# Fitting an antibody to an addiction module antidote protein

The surface covered by this antibody Fv had two parts: an extended N-terminal stretch that mixed phenylalanines with charged residues, and a helical face that presented a tyrosine beside acidic and basic side chains. Both belonged to the target, a bacterial addiction module antidote protein. Every structure and every effect on binding described here was computed, not measured.

Target sequence: MDESRFRVFDAAEFLDSEEAIAAYVSDAMQDADPDRLLTALATVARARGMSRLAEATGLGRESLYKALRPGAKPRFDTILRIMKGLDIRLQATVMP

Starting antibody: VH: QVQLKESGPGLVAPSQSLSITCTVSGFSLRDSIVHWVRQPPGKGLEWLGIILEFSLKHYDSALMSRLSISKDNSKSQVFLKMNSLQSTDTAMYYCASPANPKDLHLDYWGQGTLVTVSA VL: DVLMTQTPLSLPVSLGDQASISCRSSQILEDSNGNTFLEWYLQKPGQSPKLLIYKASNRASGVPDRFSGSGSGTDFTLKISGVEAEDLGVYYCFQTLGKVMTFGGGTQLEIK

Structure prediction before any mutation:
């Protein structure tokens, strides 16, 4: 395949409201694949600014990249800190 | 291989609502992109909106108050809904998707479904 | 929203002629990385549209080399060298830089 056809699509460009961000993260959590949540959080972090997230969480930029890369196994308390730094709050609903 | 197929109501009365289903096969809808495009008879193509990964959506600015795009990944279906139909909404309605899920190209198109809005 | 203006609206040609179709955008279609988000589609009578050109100048798979795209910024051109009967139809430019994507008005390529 011609690699020049391939475009680097960044969904961060489409995350332009709080409602969009909440829906995006919620959809990423609908299956049991934690890499989808890591991907979604990394995208929201790019949309809001990685430097701001580093300040809000107290984590270094390198630690944030390491925590959110595909295949990473971050501790859940790290995920909660990142979500708080992104102004995202988890809420549980019972599945039908 | 990759296929998209639109299914719609055919004839609809003015002021009613339109629902069209795009059924896809040959790729994972969950991780891909689907565009909706329409074409009034004898006129040009009009982009209506897009649904992306994790159900991100964007719509044509003029139509956004009347449009809703959603999907059901388990059924491989994308839905277009439009309210308050007028005769000017008469068109061939297409869904289209990229060959590469990271692209925004309209590589694959359905054959289209004609919707006629008439009293 | 990005307005896309195509000229001419109708382009009568003889088989074997060169054809040139213009597309002008109301905004620059280049991102900060230098990628140009302008595409060309052909819709033959009774058919769904088909991608011809992406990123202003790259031919899609299976598209003959008589089709060439060029341009940058806000001015883009599709050229067809040696028009064949199978090239007849309506050509549309399309931009994907904005979140609201837009087609040009179309150029009908037809026999004189």
């Amino acid at each position: 395949m011609d690699e020049s056809r391939f475009r680097v699509f960044d969904a961060a460009e489409f995350l332009d409201s709080e409602e969009a961000i909440a829906a995006y993260v919620s959809d990423a959590m609908q299956d049991a694949d934690p890499d989808r949540l890591l991907t979604a959080l990394a995208t929201v972090a790019r949309a809001r600014g990685m430097s701001r997230l580093a300040e809000a969480t107290g984590l270094g930029r390198e630690s944030l990249y390491k925590a959110l890369r595909p295949g990473a196994k971050p501790r859940f308390d790290t995920i909660l800190r990142i979500m708080k730094g992104l102004d995202i709050r988890l809420q549980a609903t019972v599945m039908p | 291989q990759v296929q998209l197929k639109e299914s719609g109501p055919g004839l609809v009365a003015p002021s009613q609502s339109l629902s069209i289903t795009c059924t896809v096969s040959g790729f994972s809808l969950r991780d891909s992109i689907v565009h909706w495009v329409r074409q009034p008879p004898g006129k040009g193509l009009e982009w209506l909106g897009i649904i992306l990964e994790f159900s991100l959506k964007h719509y044509d600015s003029a139509l956004m108050s009347r449009l809703s795009i959603s999907k059901d990944n388990s059924k491989s279906q994308v839905f277009l809904k439009m309210n308050s139909l007028q005769s000017t909404d008469t068109a061939m309605y297409y869904c289209a998707s990229p060959a590469n899920p990271k692209d925004l190209h309209l590589d694959y198109w359905g054959q289209g479904t004609l919707v006629t809005v008439s009293a | 929203d990005v307005l896309m203006t195509q000229t001419p609206l109708s382009l009568p040609v003889s088989l074997g002629d060169q054809a040139s179709i213009s597309c002008r955008s109301s905004q620059i279609l280049e991102d900060s990385n230098g990628n140009t988000f302008l595409e060309w589609y052909l819709q033959k009578p009774g058919q769904s549209p088909k991608l011809l050109i992406y990123k202003a100048s790259n031919r899609a798979s299976g598209v003959p080399d008589r089709f060439s795209g060029s341009g940058s910024g806000t001015d883009f051109t599709l050229k067809i060298s040696g028009v064949e009967a199978e090239d007849l139809g309506v050509y549309y430019c399309f931009q994907t830089l904005g979140k609201v994507m837009t087609f040009g008005g179309g150029t009908q390529l037809e026999i004189k």

Antibody residues are marked HC (heavy chain) or LC (light chain), and unmarked residues belong to the target. Numbering runs sequentially along each chain. Each trial mutated the best design so far, called the parent.

## Trial 1: HC L56F

HC L56F enlarged a CDR-H2 leucine that rested against target F14, L15 and Y24. In this binder, the mutation was predicted to reduce binding, and it was dropped. No reliable complex emerged, but a rigid ring may have fitted poorly between the target's own aromatics.

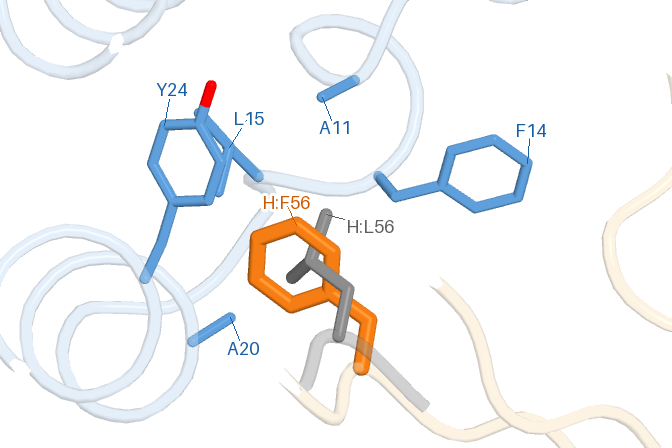
HC L56F is shown near target F14, L15 and Y24, with the old side chain gray, the new one orange and target residues blue. Only one of the repeated predictions is pictured each time, with dashes for its possible hydrogen bonds; the discussion ignores those that don't recur across predictions.

## Trial 2: HC K102Y

HC K102Y replaced a CDR-H3 lysine that lay against target F6. The variant's predicted binding underperformed the parent's, so lysine stayed. The tyrosine's contacts were uncertain, though its bulk may have been awkward beside the N-terminal stretch.

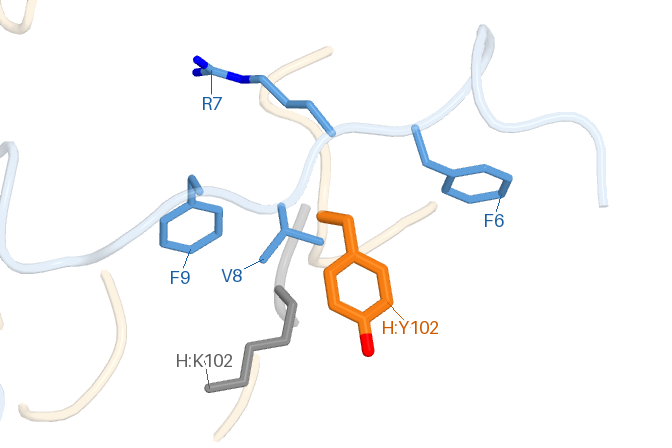
HC K102Y is shown with target F6, R7, V8 and F9.

## Trial 3: HC L56Y

HC L56Y put tyrosine in place of the leucine touching target F14, L15 and Y24. For this mutation, computed binding was lower, and the parent stood. The complex could not be modelled with confidence, but the result again suggested that a ring suited this site less well than leucine.

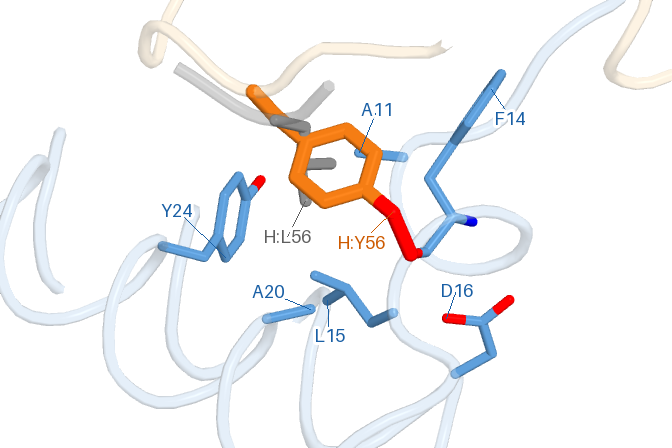
HC L56Y is shown with target F14, L15, D16 and Y24.

## Trial 4: HC L56V/HC L104Y

HC L56V/HC L104Y shortened that same leucine and replaced a CDR-H3 leucine that met target F9. Applied to the parent, the pair disfavored modelled binding and was discarded. The binding geometry was unresolved. Valine may have been too short or tyrosine too large, and their effects could not be separated.

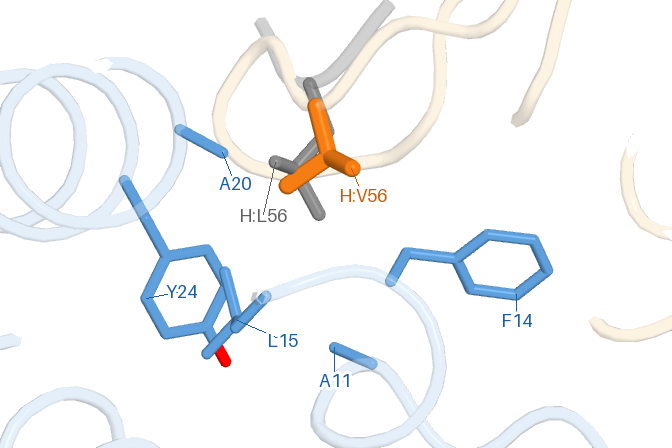
HC L56V is shown with target F14, L15 and Y24.

## Trial 5: HC S55N/LC K55I

HC S55N/LC K55I changed a CDR-H2 serine that grazed target D27 and a CDR-L2 lysine that brushed R5 and R7. In this binder, the pair boosted predicted binding, giving a new parent.

HC N55 settled against D27 and LC I55 against F6, while HC F54 gained contact with T39 and LC K99 packed against D16. Closer packing and the removal of a positive charge near arginines were both plausible causes, but neither mutation was tested alone.

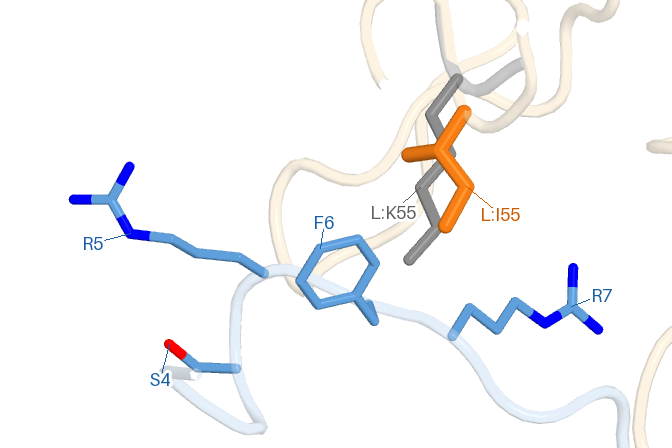
LC K55I is shown with target S4, R5, F6 and R7.

## Trial 6: HC F54L/LC I55L

HC F54L/LC I55L changed a CDR-H2 phenylalanine nestled among target Y24, D27, A28, R36, T39 and A40, along with the isoleucine on F6. The variant's computed binding fell short of the parent's, and it was set aside. No dependable pose was found. Losing the broad ring from the helical face was a likely cost, although the LC mutation may also have contributed.

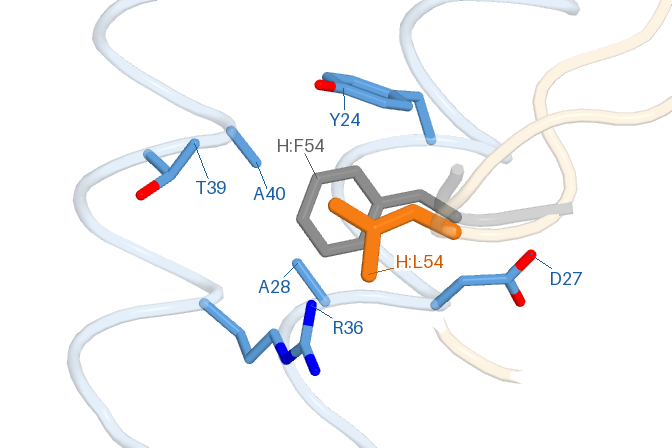
HC F54L is shown with target Y24, D27, A28, R36, T39 and A40.

## Trial 7: LC K99T

LC K99T replaced a CDR-L3 lysine that touched target F14 and formed a salt bridge with D16. For this mutation, predicted binding was higher, and it was carried forward.

LC T99 kept the F14 contact without the salt bridge, and LC Y54 gained a hydrogen bond to the R5 backbone. Salt bridges can cost as much in desolvation and lost flexibility as they return, so compact threonine may have covered F14 more cheaply.

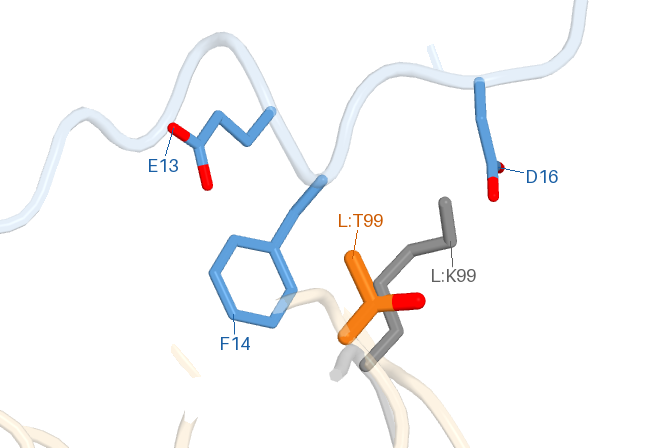
LC K99T is shown with target E13, F14 and D16.

## Trial 8: LC N33Y

LC N33Y enlarged a CDR-L1 asparagine that had no lasting contact with the target. Applied to the parent, it was predicted to be binding-neutral and was not kept. The tyrosine found no steady partner either, which probably explained the indifference.

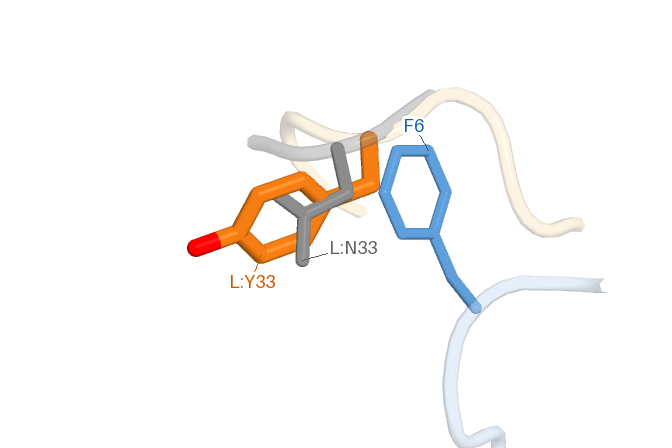
LC N33Y is shown with target F6.

## Trial 9: LC F37L/LC I55K

LC F37L/LC I55K trimmed a CDR-L1 phenylalanine lying on target R7 and restored lysine where isoleucine met F6. In this binder, the pair left modelled binding about the same, so the parent remained.

LC L37 still touched R7. LC K55 also lay along R7 and hydrogen-bonded to the backbone of S4 and R5, while LC Y54 lost its bond to R5. These gains and losses may have cancelled.

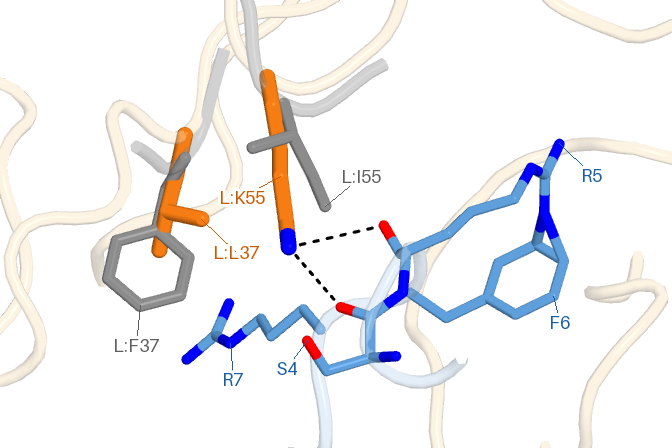
LC F37L/LC I55K is shown with target S4, R5, F6 and R7.

## Trial 10: HC L52W

HC L52W enlarged a CDR-H2 leucine seated against target F9 and F14. The variant's predicted binding underperformed the parent's by a wide margin, and leucine was retained. No trustworthy structure resulted, but the indole was probably too large for the space beside those rings.

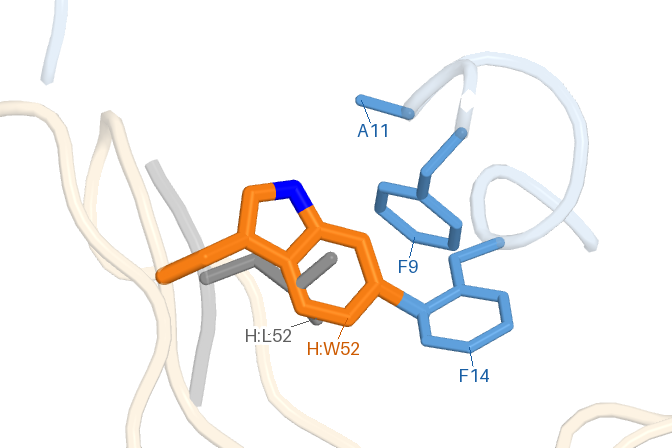
HC L52W is shown with target F9, A11 and F14.

## Trial 11: HC D31S/HC H58R

HC D31S/HC H58R changed a CDR-H1 aspartate salt-bridged to target R36 and a CDR-H2 histidine that touched F14 and hydrogen-bonded to D16. For this pair, computed binding was far lower, and neither mutation was kept.

HC R58 packed against F14, bonded to its backbone and formed a salt bridge with D16. However, HC S31 made no steady contact, HC R30 lost its packing against R36, HC E53 its bond to Y24, and HC F54 its contact with A40. A looser hold on the helices may have outweighed the gains, though neither mutation was isolated.

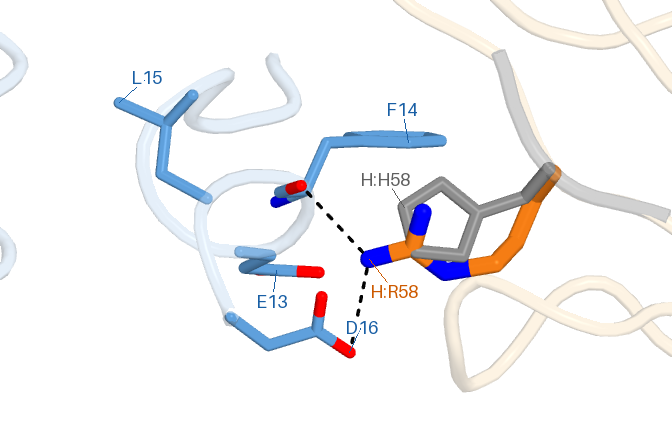
HC H58R is shown with target E13, F14, L15 and D16.

## Trial 12: LC D31N/LC N33Y

LC D31N/LC N33Y altered two CDR-L1 residues, neither in stable contact with the target. Applied to the parent, the pair favored predicted binding and was adopted.

The pose shifted. LC N31 hydrogen-bonded to the V8 backbone, and LC Y33 lay against V8 and F9. Target R7 left LC F37 and engaged HC E53, HC P101 and HC K102, while HC hydrogen bonds to Y24 and F9 were lost. Because the tyrosine alone had been neutral, the gain apparently required LC D31N, alone or in cooperation with it. Unlike aspartate, asparagine can donate a hydrogen bond to a backbone carbonyl.

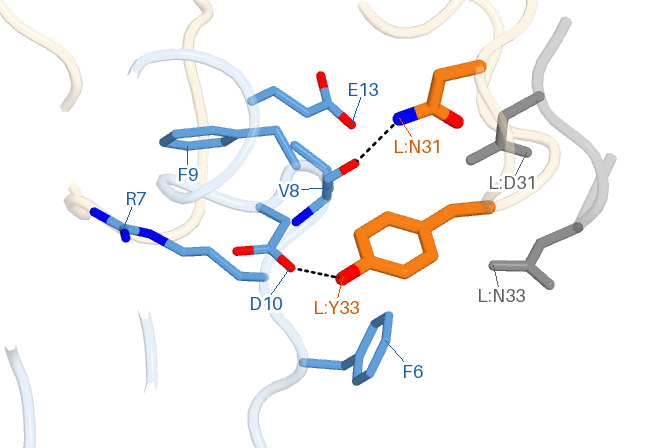
LC D31N/LC N33Y is shown with target R7, V8, F9 and D10.

## Trial 13: LC F37L

LC F37L shrank the phenylalanine that now rested on target V8. In this binder, the mutation boosted computed binding and joined the parent.

LC L37 only skimmed V8, but LC I55 now reached that valine, LC S32 hydrogen-bonded to E13, and HC E53 packed against Y24. Removing the ring may have let its neighbours settle closer. The same mutation had belonged to a neutral pair in trial 9, suggesting that its value depended on context.

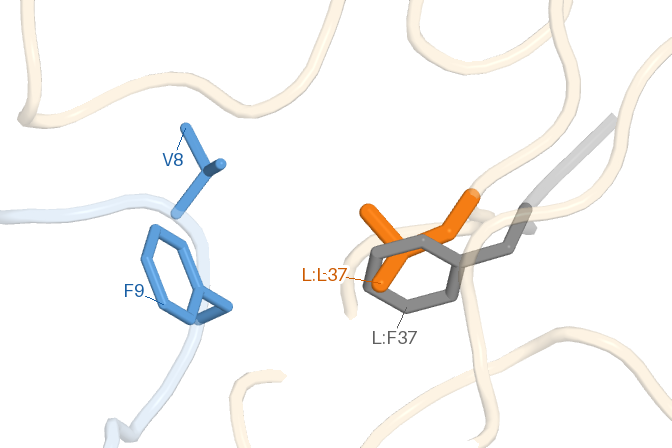
LC F37L is shown with target V8 and F9.

## Trial 14: HC R30T/LC N35I

HC R30T/LC N35I changed a CDR-H1 arginine that paired with target D31 while lying against like-charged R36, and a CDR-L1 asparagine that touched V8 and bonded to its backbone. The variant's predicted binding paralleled that of the parent, which was retained.

HC T30 scarcely reached R36, LC I35 packed against F6 and V8, and CDR-L1 lost hydrogen bonds to D10 and E13. Reduced repulsion and new packing may have balanced the lost polar contacts.

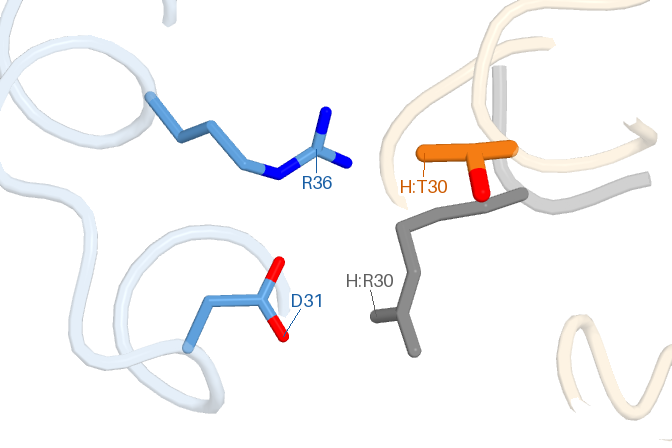
HC R30T is shown with target D31 and R36.

## Trial 15: HC F54I/HC L56F

HC F54I/HC L56F replaced the phenylalanine on the target's helical face and the leucine against F14, L15 and Y24. For this pair, modelled binding was much lower, and the parent stood.

HC I54 held only Y24, while HC F56 kept the leucine's partners and added A20. HC L52 lost F14, and HC E53 lost R7 and Y24. A ring further along the loop apparently could not replace one seated on the helices, although both mutations may have hurt.

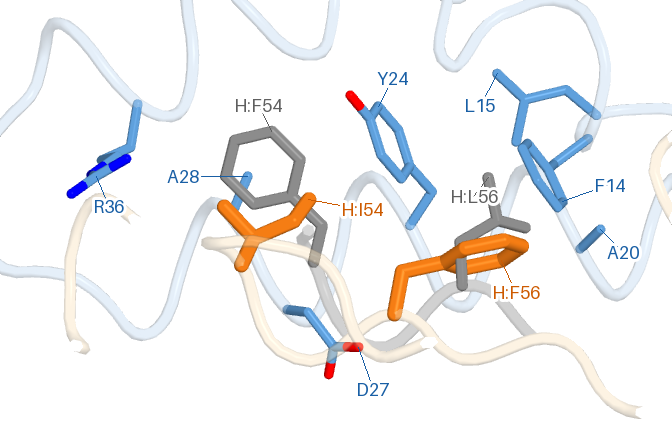
HC F54I/HC L56F is shown with target F14, L15, A20, Y24 and R36.

## Trial 16: HC K102S

HC K102S shortened a lysine that by now touched target R7 and hydrogen-bonded to the backbone of E3, R5 and V8. Applied to the parent, it was about neutral for predicted binding and was not adopted. HC S102 kept the R7 contact and the backbone-to-backbone bond with V8, suggesting that the bonds to E3 and R5 added little.

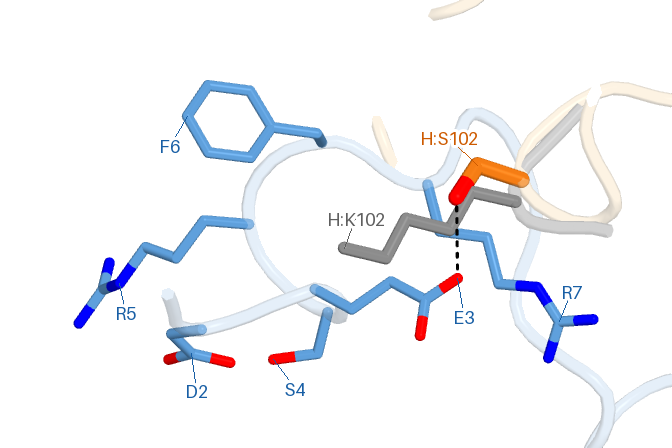
HC K102S is shown with target E3, R5 and R7.

## Trial 17: LC Y33E

LC Y33E replaced a tyrosine that lay along target R7, V8, F9 and D10 and hydrogen-bonded to D10. In this binder, the mutation reduced predicted binding, so tyrosine stayed.

LC E33 merely brushed R7, which lost its bonds to HC E53 and HC P101. Glutamate probably suffered both from lacking a flat packing surface and from bringing negative charge near D10.

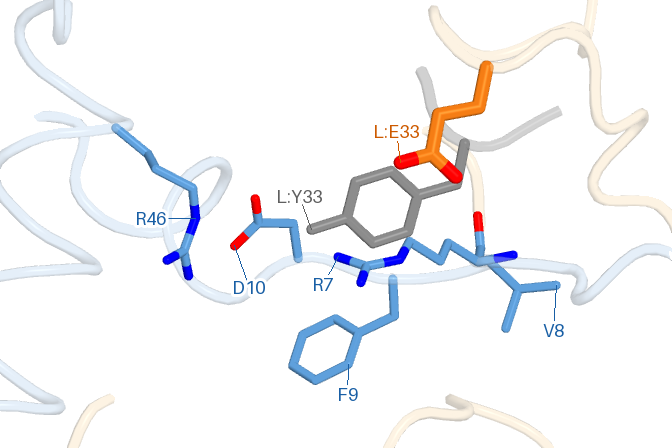
LC Y33E is shown with target R7, V8, F9 and D10.

## Trial 18: HC L52G

HC L52G removed the side chain lying against target F9 and F14. The variant's computed binding fell far below the parent's, and it was rejected.

HC G52 made no lasting contact, and HC E53 lost R7 and Y24. HC L56 picked up F9 and A11, apparently without making up for the gap. Together with the tryptophan result, this suggested a site suited to a medium-sized hydrophobic residue.

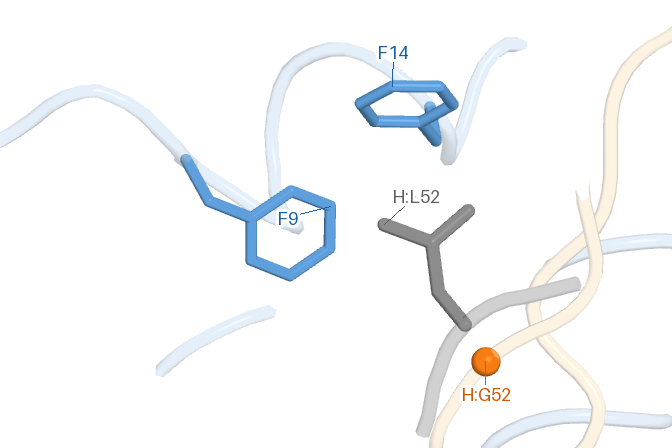
HC L52G is shown with target F9 and F14.

## The final design and what the target wanted

The best design came from trial 13 and was predicted to bind far better than the start, with a confidently modelled interface. It carried HC S55N/LC D31N/LC N33Y/LC F37L/LC K55I/LC K99T.

Final antibody: VH: QVQLKESGPGLVAPSQSLSITCTVSGFSLRDSIVHWVRQPPGKGLEWLGIILEFNLKHYDSALMSRLSISKDNSKSQVFLKMNSLQSTDTAMYYCASPANPKDLHLDYWGQGTLVTVSA VL: DVLMTQTPLSLPVSLGDQASISCRSSQILENSYGNTLLEWYLQKPGQSPKLLIYIASNRASGVPDRFSGSGSGTDFTLKISGVEAEDLGVYYCFQTLGTVMTFGGGTQLEIK

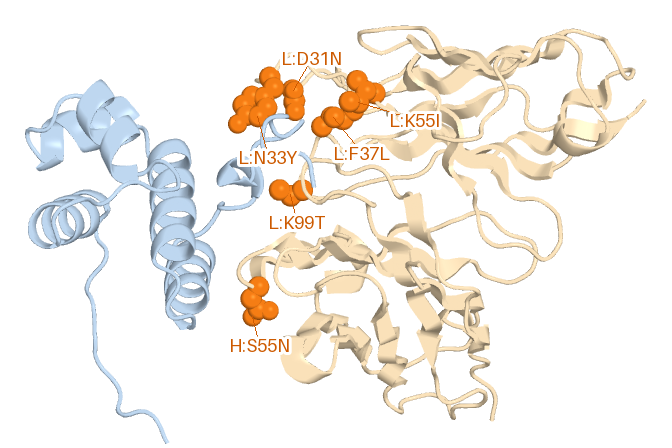
The whole final complex is shown with the target pale blue, the binder pale orange and side chains that differ from the start as orange spheres.

The predictions favored a closely fitted hydrophobic core in CDR-H2: HC L52 against target F9 and F14, the ring of HC F54 on the helices, and HC L56 against F14, L15 and Y24. They also favored keeping acidic HC D31 by R36 and HC H58 by F14, although these were only changed together.

Along the N-terminal stretch, the predictions favored a neutral amide at LC 31 for the V8 backbone, together with tyrosine at LC 33 and, in that setting, leucine at LC 37. Beside F14, threonine was preferred to lysine at LC 99. HC 102 accepted lysine or serine, whereas tyrosine had fared worse in the starting design.

The changes to avoid, by these predictions, were greatly enlarging or emptying HC 52, placing an aromatic ring at HC 56, putting an acid at LC 33 near target D10 and, on the evidence of paired mutations, removing the ring at HC 54.